# Tuning a minibinder against glycine cleavage system H protein

The target was a bacterial glycine cleavage system H protein, a small carrier that shuttles reaction intermediates during glycine breakdown. The site spanned strands, loops and helices, mixing hydrophobic side chains with several acidic ones.

Target sequence: MKFTKDHEWVEITGNEAFVGITAYAAEALGDVVFVEIPDVGKTLKKGDSFAVVESVKAASDVYAPVSGEVIEANTDLSGAPETINAVPEAGGWIAKIKLSDVSELDALMDRAAYEDYLSTL

The starting design was a helical minibinder of 94 residues: SPVEYMVRLFDKLDAEEKRGFAEIVIKRMDRLDRRLERLAREGSPDYDRVRGEYVNGLAVLLAFAARLEADGDRAAAERVARRYEEALGFAERQ

Predicted structure:
Amino acid sequence: MKFTKDHEWVEITGNEAFVGITAYAAEALGDVVFVEIPDVGKTLKKGDSFAVVESVKAASDVYAPVSGEVIEANTDLSGAPETINAVPEAGGWIAKIKLSDVSELDALMDRAAYEDYLSTL
Amino acid sequence: SPVEYMVRLFDKLDAEEKRGFAEIVIKRMDRLDRRLERLAREGSPDYDRVRGEYVNGLAVLLAFAARLEADGDRAAAERVARRYEEALGFAERQ
């Protein structure tokens, strides 16, 4: 699993990846009430806002950690947005992306680097 | 259920927070109005799922209005109830 400074995670399988928000981000948001999931077929560039997670008190954009095409969106979040609080780094995934530039993974943090980053916050 | 989840969160809030959360739900319904019109026009396979979200939103608005009324916040209750009535009319036309 790879991570961004904006608290997104990426789980890579071949040239595809699941993307979501980290447990840290989910806890900081509080109780999630809505998720705006992306349209399947949308082309993303790294850094694009592609989803929104909204809690009782705040809204947060979710930024594309890598460039690619959205090939699947987690429609379960439409009826069960609290899944992001319960299992943010597993069943709480937001989109599946077909990678267009695998080299972009080199800039992402591993878990140890992400935990070190969290310790500075 | 989604409605029970939202109501449980609402019941934990103070008066100002309840008004803020009600506004969040109202604004979401506004976005869903536009999305349902687009999805209907496009014949999208997502229409039925998003319509289900809209129906759940109706139930949430009704529940929040009743609670705001019981709390004595008549202005907020009326605002939420009015949005509920508008959303109900929209849903019946869909």

All structures and binding outcomes here were computed, and none was measured. In each round, a script made one replacement in the parent, meaning the best design so far.

## Round 1: I24F

I24F, in the binder's second helix, underperformed the parent by a wide margin in silico. Isoleucine had only grazed target residues E54, S55 and V56. With phenylalanine, the complex could not be modelled reliably, so there were no new contacts to inspect. The larger, rigid ring may have lacked room, and the starting design remained the parent.

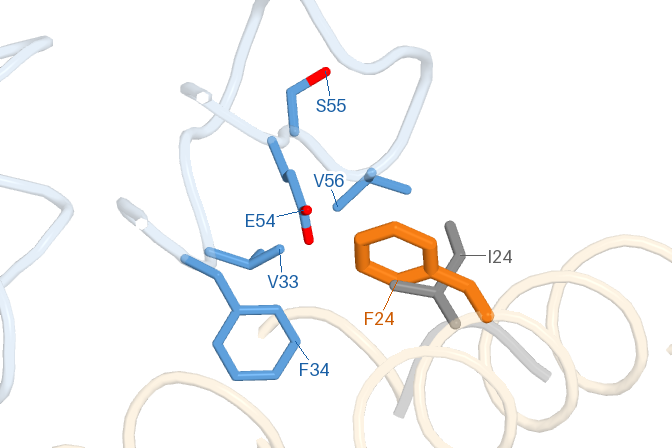
I24F near target V33, F34 and E54 to V56, with the old side chain in gray, the new one in orange and target residues in blue. These views use one predicted model apiece and draw its polar contacts as dashes; some don't hold up in repeat predictions, and the text doesn't count them.

## Round 2: E53R

In the binder's third helix, E53R underperformed in silico and was dropped. Glutamate had rested against target S78 and hydrogen-bonded to it. Arginine kept the touch but lost the bond, and binder R49 came away from target T75. A carboxylate can accept a hydrogen bond from serine's hydroxyl, which may be why glutamate suited this spot.

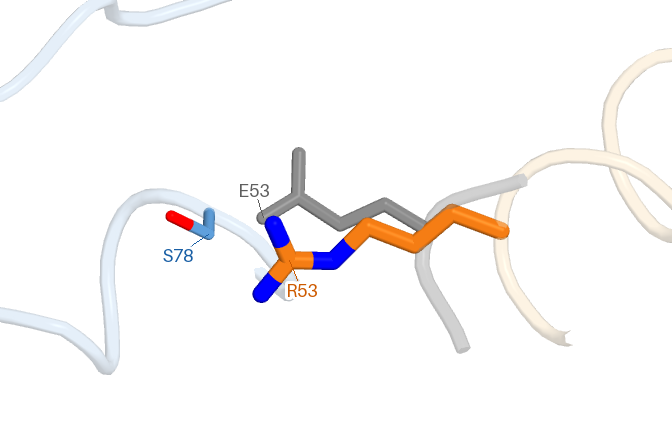
E53R beside target S78.

## Round 3: Y5R

Y5R, in the binder's first helix, outperformed the parent in silico. Tyrosine had hydrogen-bonded to the backbone of target V32 and lain against target E82. Arginine preserved both interactions and added a salt bridge to E82, the likely source of the gain. This design became the parent.

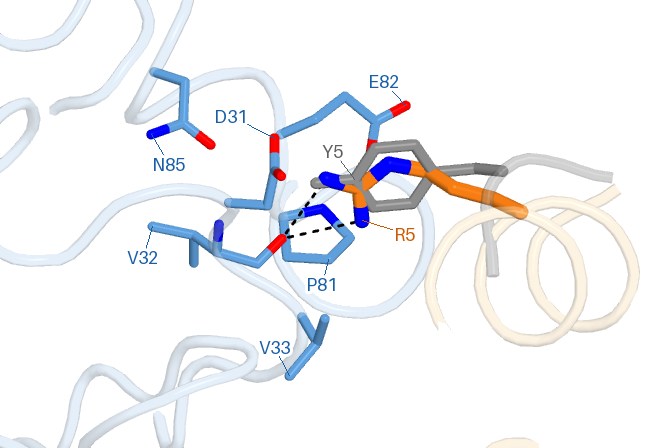
Y5R among target D31, V32, V33 and E82.

## Round 4: R49L

The third-helix replacement R49L underperformed in silico. Arginine had touched target T75 and S78, with a hydrogen bond to the serine. Leucine, shorter and nonpolar, reached only T75. Losing S78 was the probable cost, and arginine stayed.

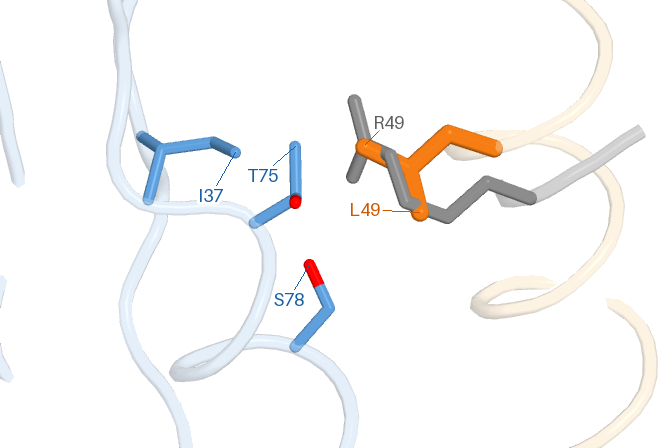
R49L with target I37, T75 and S78.

## Round 5: A63E

With A63E, the design roughly matched the parent in silico. Neither alanine nor glutamate made lasting contact with the target from this third-helix position, which probably explained why the added charge mattered little. The replacement was not kept.

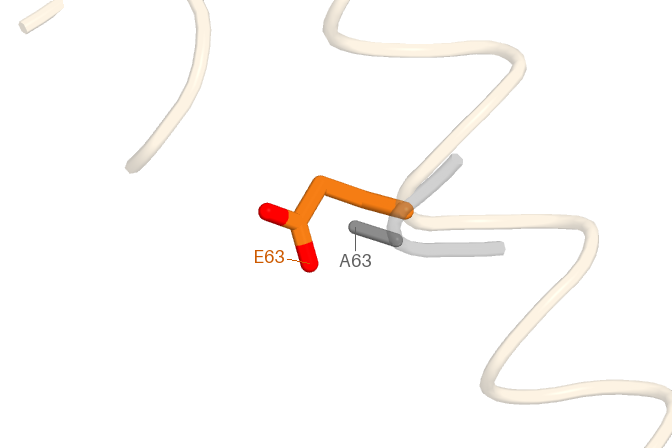
A63E, with no target residue near enough to be drawn.

## Round 6: R5K

R5K underperformed in silico and was discarded. Lysine retained the positive charge but only brushed target E82, giving up the salt bridge and the hydrogen bond to the target's V32 backbone. Binder L9 also lost touch with target D31. Charge alone seemed insufficient: arginine's longer reach and forked tip may have let it engage both partners at once.

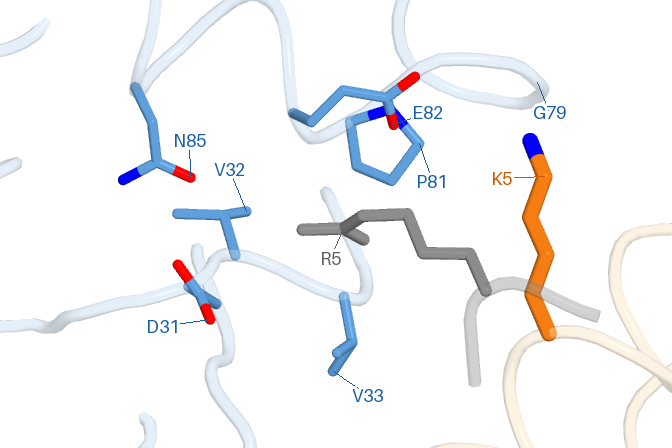
R5K near target D31, V32 and E82.

## Round 7: M6F

In silico, the first-helix replacement M6F underperformed the parent. Methionine and phenylalanine both sat against target V33 and F34, so the contacts did not explain the difference. A rigid ring may have fitted less comfortably than a flexible chain. The parent was unchanged.

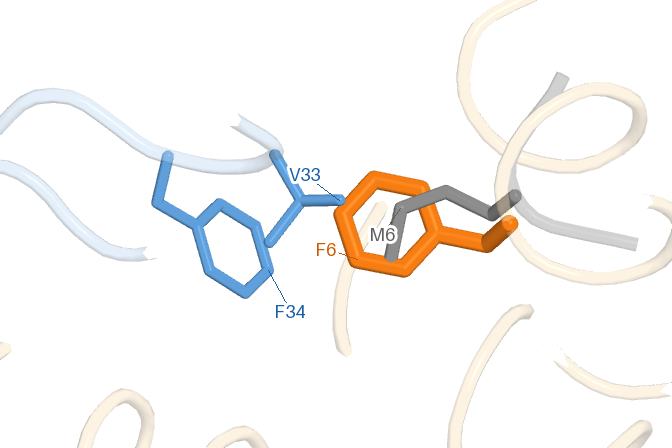
M6F alongside target V33 and F34.

## Round 8: L13F

L13F, in a binder loop, underperformed in silico and was set aside. Both leucine and phenylalanine leaned on target V56. The extra bulk found no new partner, but the contacts offered no clear reason for the decline.

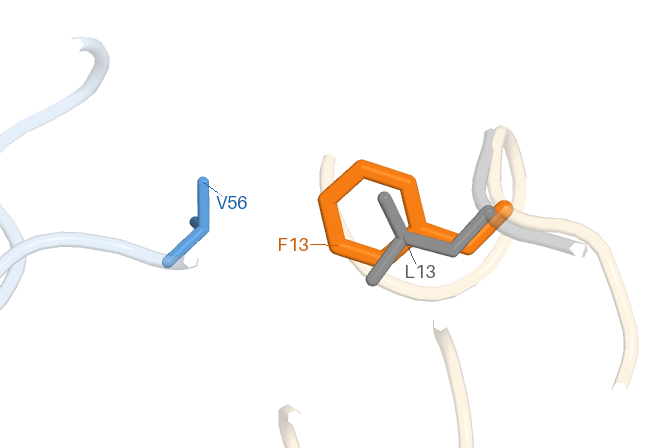
L13F next to target V56.

## Round 9: R5W

The design carrying R5W heavily underperformed in silico. Tryptophan kept the hydrogen bond to the target's V32 backbone and touched target D31 and E82, while binder P2 gained contact with target G79. However, the E82 salt bridge disappeared. Added packing apparently could not make up for that loss, and the bulky ring may have carried its own penalty. R5 was retained.

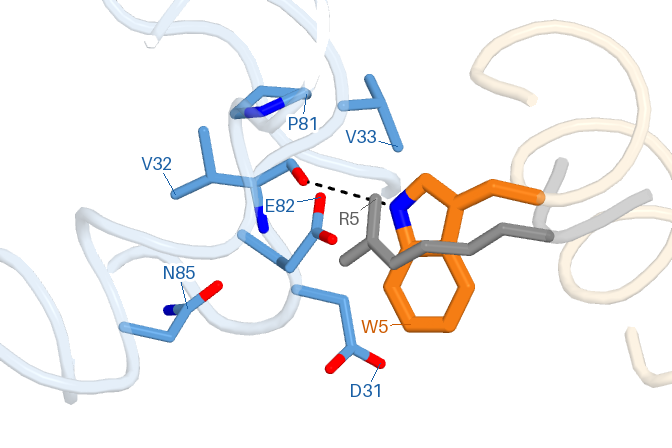
R5W among target D31, V32, P81 and E82.

## Round 10: R49H

R49H underperformed the parent in silico. Histidine preserved the hydrogen bond to target S78 but lost arginine's close packing against T75 and S78. Together with the leucine result, this suggested that the position needed both reach and a polar tip. Arginine again stayed.

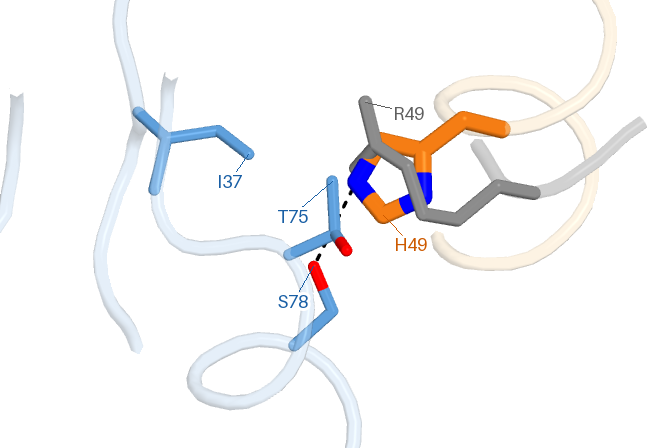
R49H near target I37, T75 and S78.

## Round 11: I24V

I24V came out about level with the parent in silico. In this parent, isoleucine touched target K57, whereas valine met target F34 instead. The position seemed to tolerate a smaller branched side chain much better than the earlier phenylalanine. With no clear gain, I24 remained.

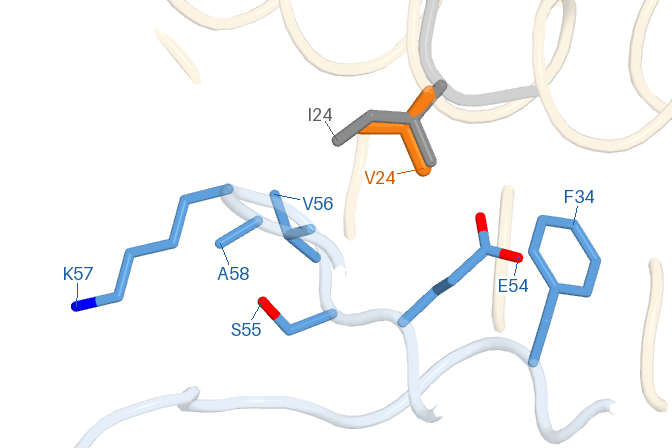
I24V with target F34 and the stretch from E54 to A58.

## Round 12: R31Y

In the binder's second helix, R31Y outperformed the parent in silico. Arginine had formed salt bridges with target E36 and E54, and tyrosine traded them for packing against E36. Meanwhile, binder I24 gained contact with target F34, and binder R28 hydrogen-bonded to the backbone of target V35.

Exposed salt bridges compete with water, so a closer fit along the helix may have been worth more than the lost charge pairs. R31Y was carried forward with Y5R.

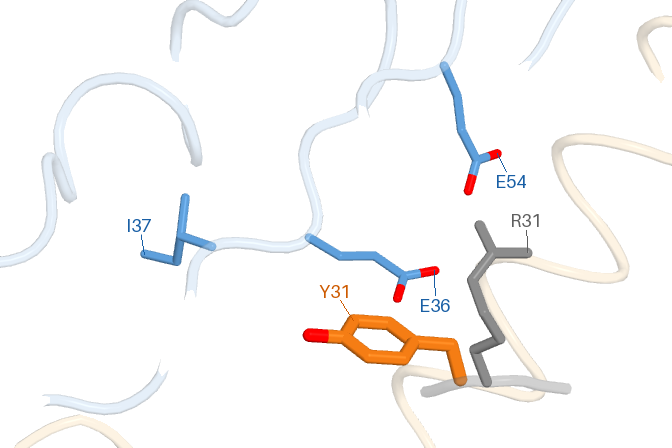
R31Y beside target E36, I37 and E54.

## Round 13: R38N

R38N made no appreciable difference in silico and was not adopted. This second-helix arginine had formed a salt bridge with target D39, while asparagine found no consistent partner. That bridge appeared to contribute little to predicted binding.

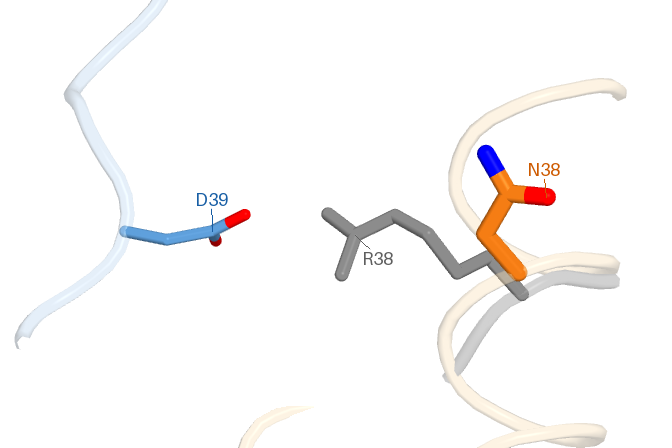
R38N near target D39.

## Round 14: R28A

R28A underperformed sharply in silico. From the second helix, arginine had lain against target F34 and bonded to the V35 backbone. Alanine still touched F34, but the bond vanished and the binder shifted, with its M6, I24 and V25 all losing contact with F34. The long side chain probably helped seat the surrounding interface, and it was kept.

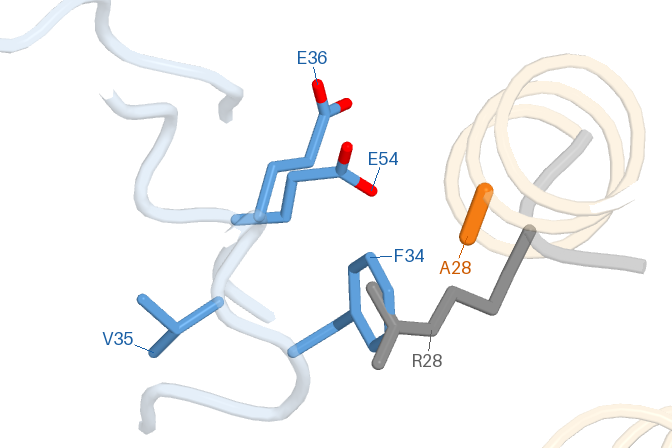
R28A with target F34, V35, E36 and E54.

## Round 15: F21L

The second-helix replacement F21L greatly underperformed in silico. Phenylalanine had spanned target V33 and V56, but leucine reached only V33. Binder L9 also lost V56, and binder M6 and I24 lost target F34.

Binder I24 and K27 picked up contacts with target E54, including a salt bridge from K27, but these did not compensate. The broad ring seemed important for covering the hydrophobic patch, and F21 stayed.

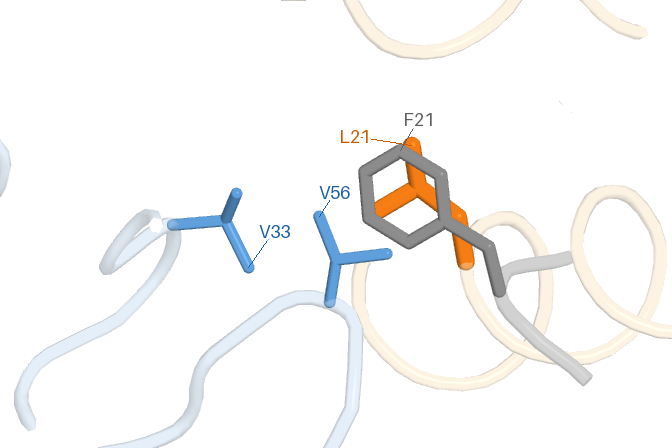
F21L alongside target V33 and V56.

## Round 16: V25A

V25A, also in the second helix, underperformed in silico and was rejected. Valine had touched target F34, whereas alanine made no stable contact. Binder M6 lost F34 too, and binder R28 and R49 lost their hydrogen bonds to target V35 and S78, respectively.

New interactions linked binder K27 to target E54, binder Y31 to target F34, and binder R49 to the target's T75 backbone. Trimming the side chain may have let the interface settle into a less favorable arrangement.

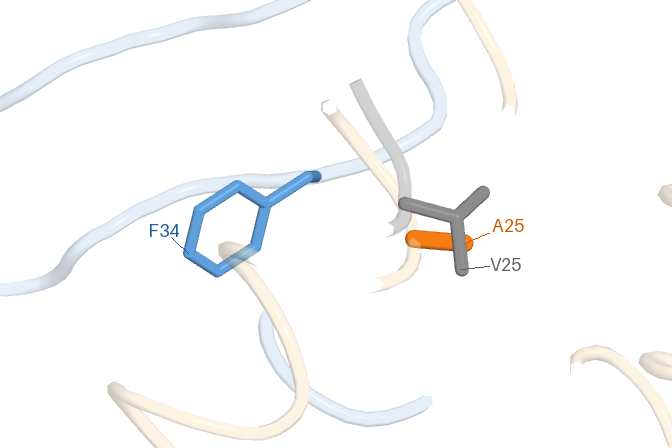
V25A next to target F34.

## Round 17: M6Q

With M6Q, the design outperformed the parent in silico and took its place. Methionine had contacted target V33 and F34, while glutamine kept only V33. Binder P2 gained target G79, and binder I24 moved from target F34 to E54 and A58. Binder L13 and V25 lost target V56 and F34, respectively.

These mixed changes gave no single explanation. A flexible, more polar side chain may have allowed a better overall fit.

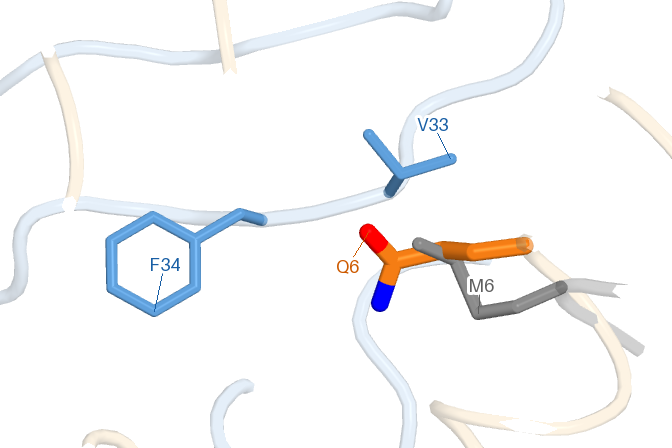
M6Q beside target V33 and F34.

## Round 18: R49E

R49E underperformed by a large margin in silico and was not kept. Glutamate only skimmed target T75 and S78, losing arginine's packing and hydrogen bond. Binder P2 left target G79, and binder R35 lost its bond to the target's I37 backbone.

Binder D46 no longer sat close to the similarly charged target D39, but any relief was insufficient. Beyond the lost contacts, reversing the charge near an acidic surface probably added to the cost.

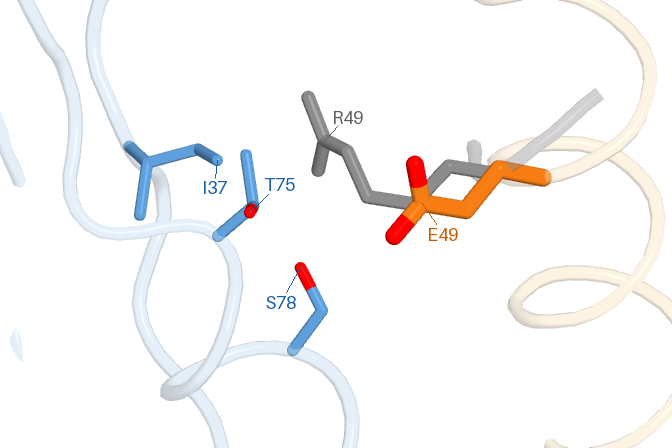
R49E with target I37, T75 and S78.

## The final design

The best design came from round 17 and carried Y5R + M6Q + R31Y. It far outperformed the starting design in silico, and its interface was predicted with confidence.

Final sequence: SPVERQVRLFDKLDAEEKRGFAEIVIKRMDYLDRRLERLAREGSPDYDRVRGEYVNGLAVLLAFAARLEADGDRAAAERVARRYEEALGFAERQ

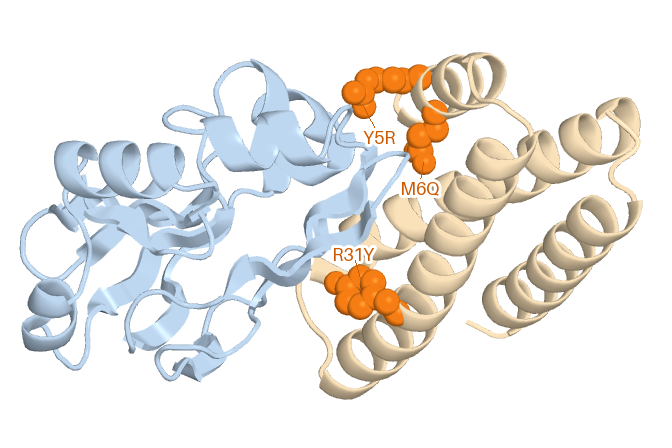
The final complex, with the target in pale blue, the binder in pale orange and the side chains from Y5R + M6Q + R31Y as orange spheres.

## What this target wants from a binder

The predictions favored covering the target's hydrophobic V33, F34 and V56. Binder F21 supplied a broad aromatic ring across the valines, supported by L9, while the long R28 lay against F34. Shrinking F21 or R28 was very costly, and valine was preferred to alanine at binder position 25.

Around that patch, the models favored specific polar partners: arginine at binder position 5 for target E82 and the V32 backbone, and arginine at 49 with glutamate at 53 for target S78. They also preferred flexible, polar glutamine at binder position 6 and tyrosine at 31, against target F34 and E36. Salt bridges varied in value, since those from binder positions 31 and 38 could be given up without a predicted penalty.

The predictions argued against adding aromatic bulk at binder positions 5, 6, 13 and 24, treating lysine as a stand-in for R5, or reversing the charge at 49 or 53.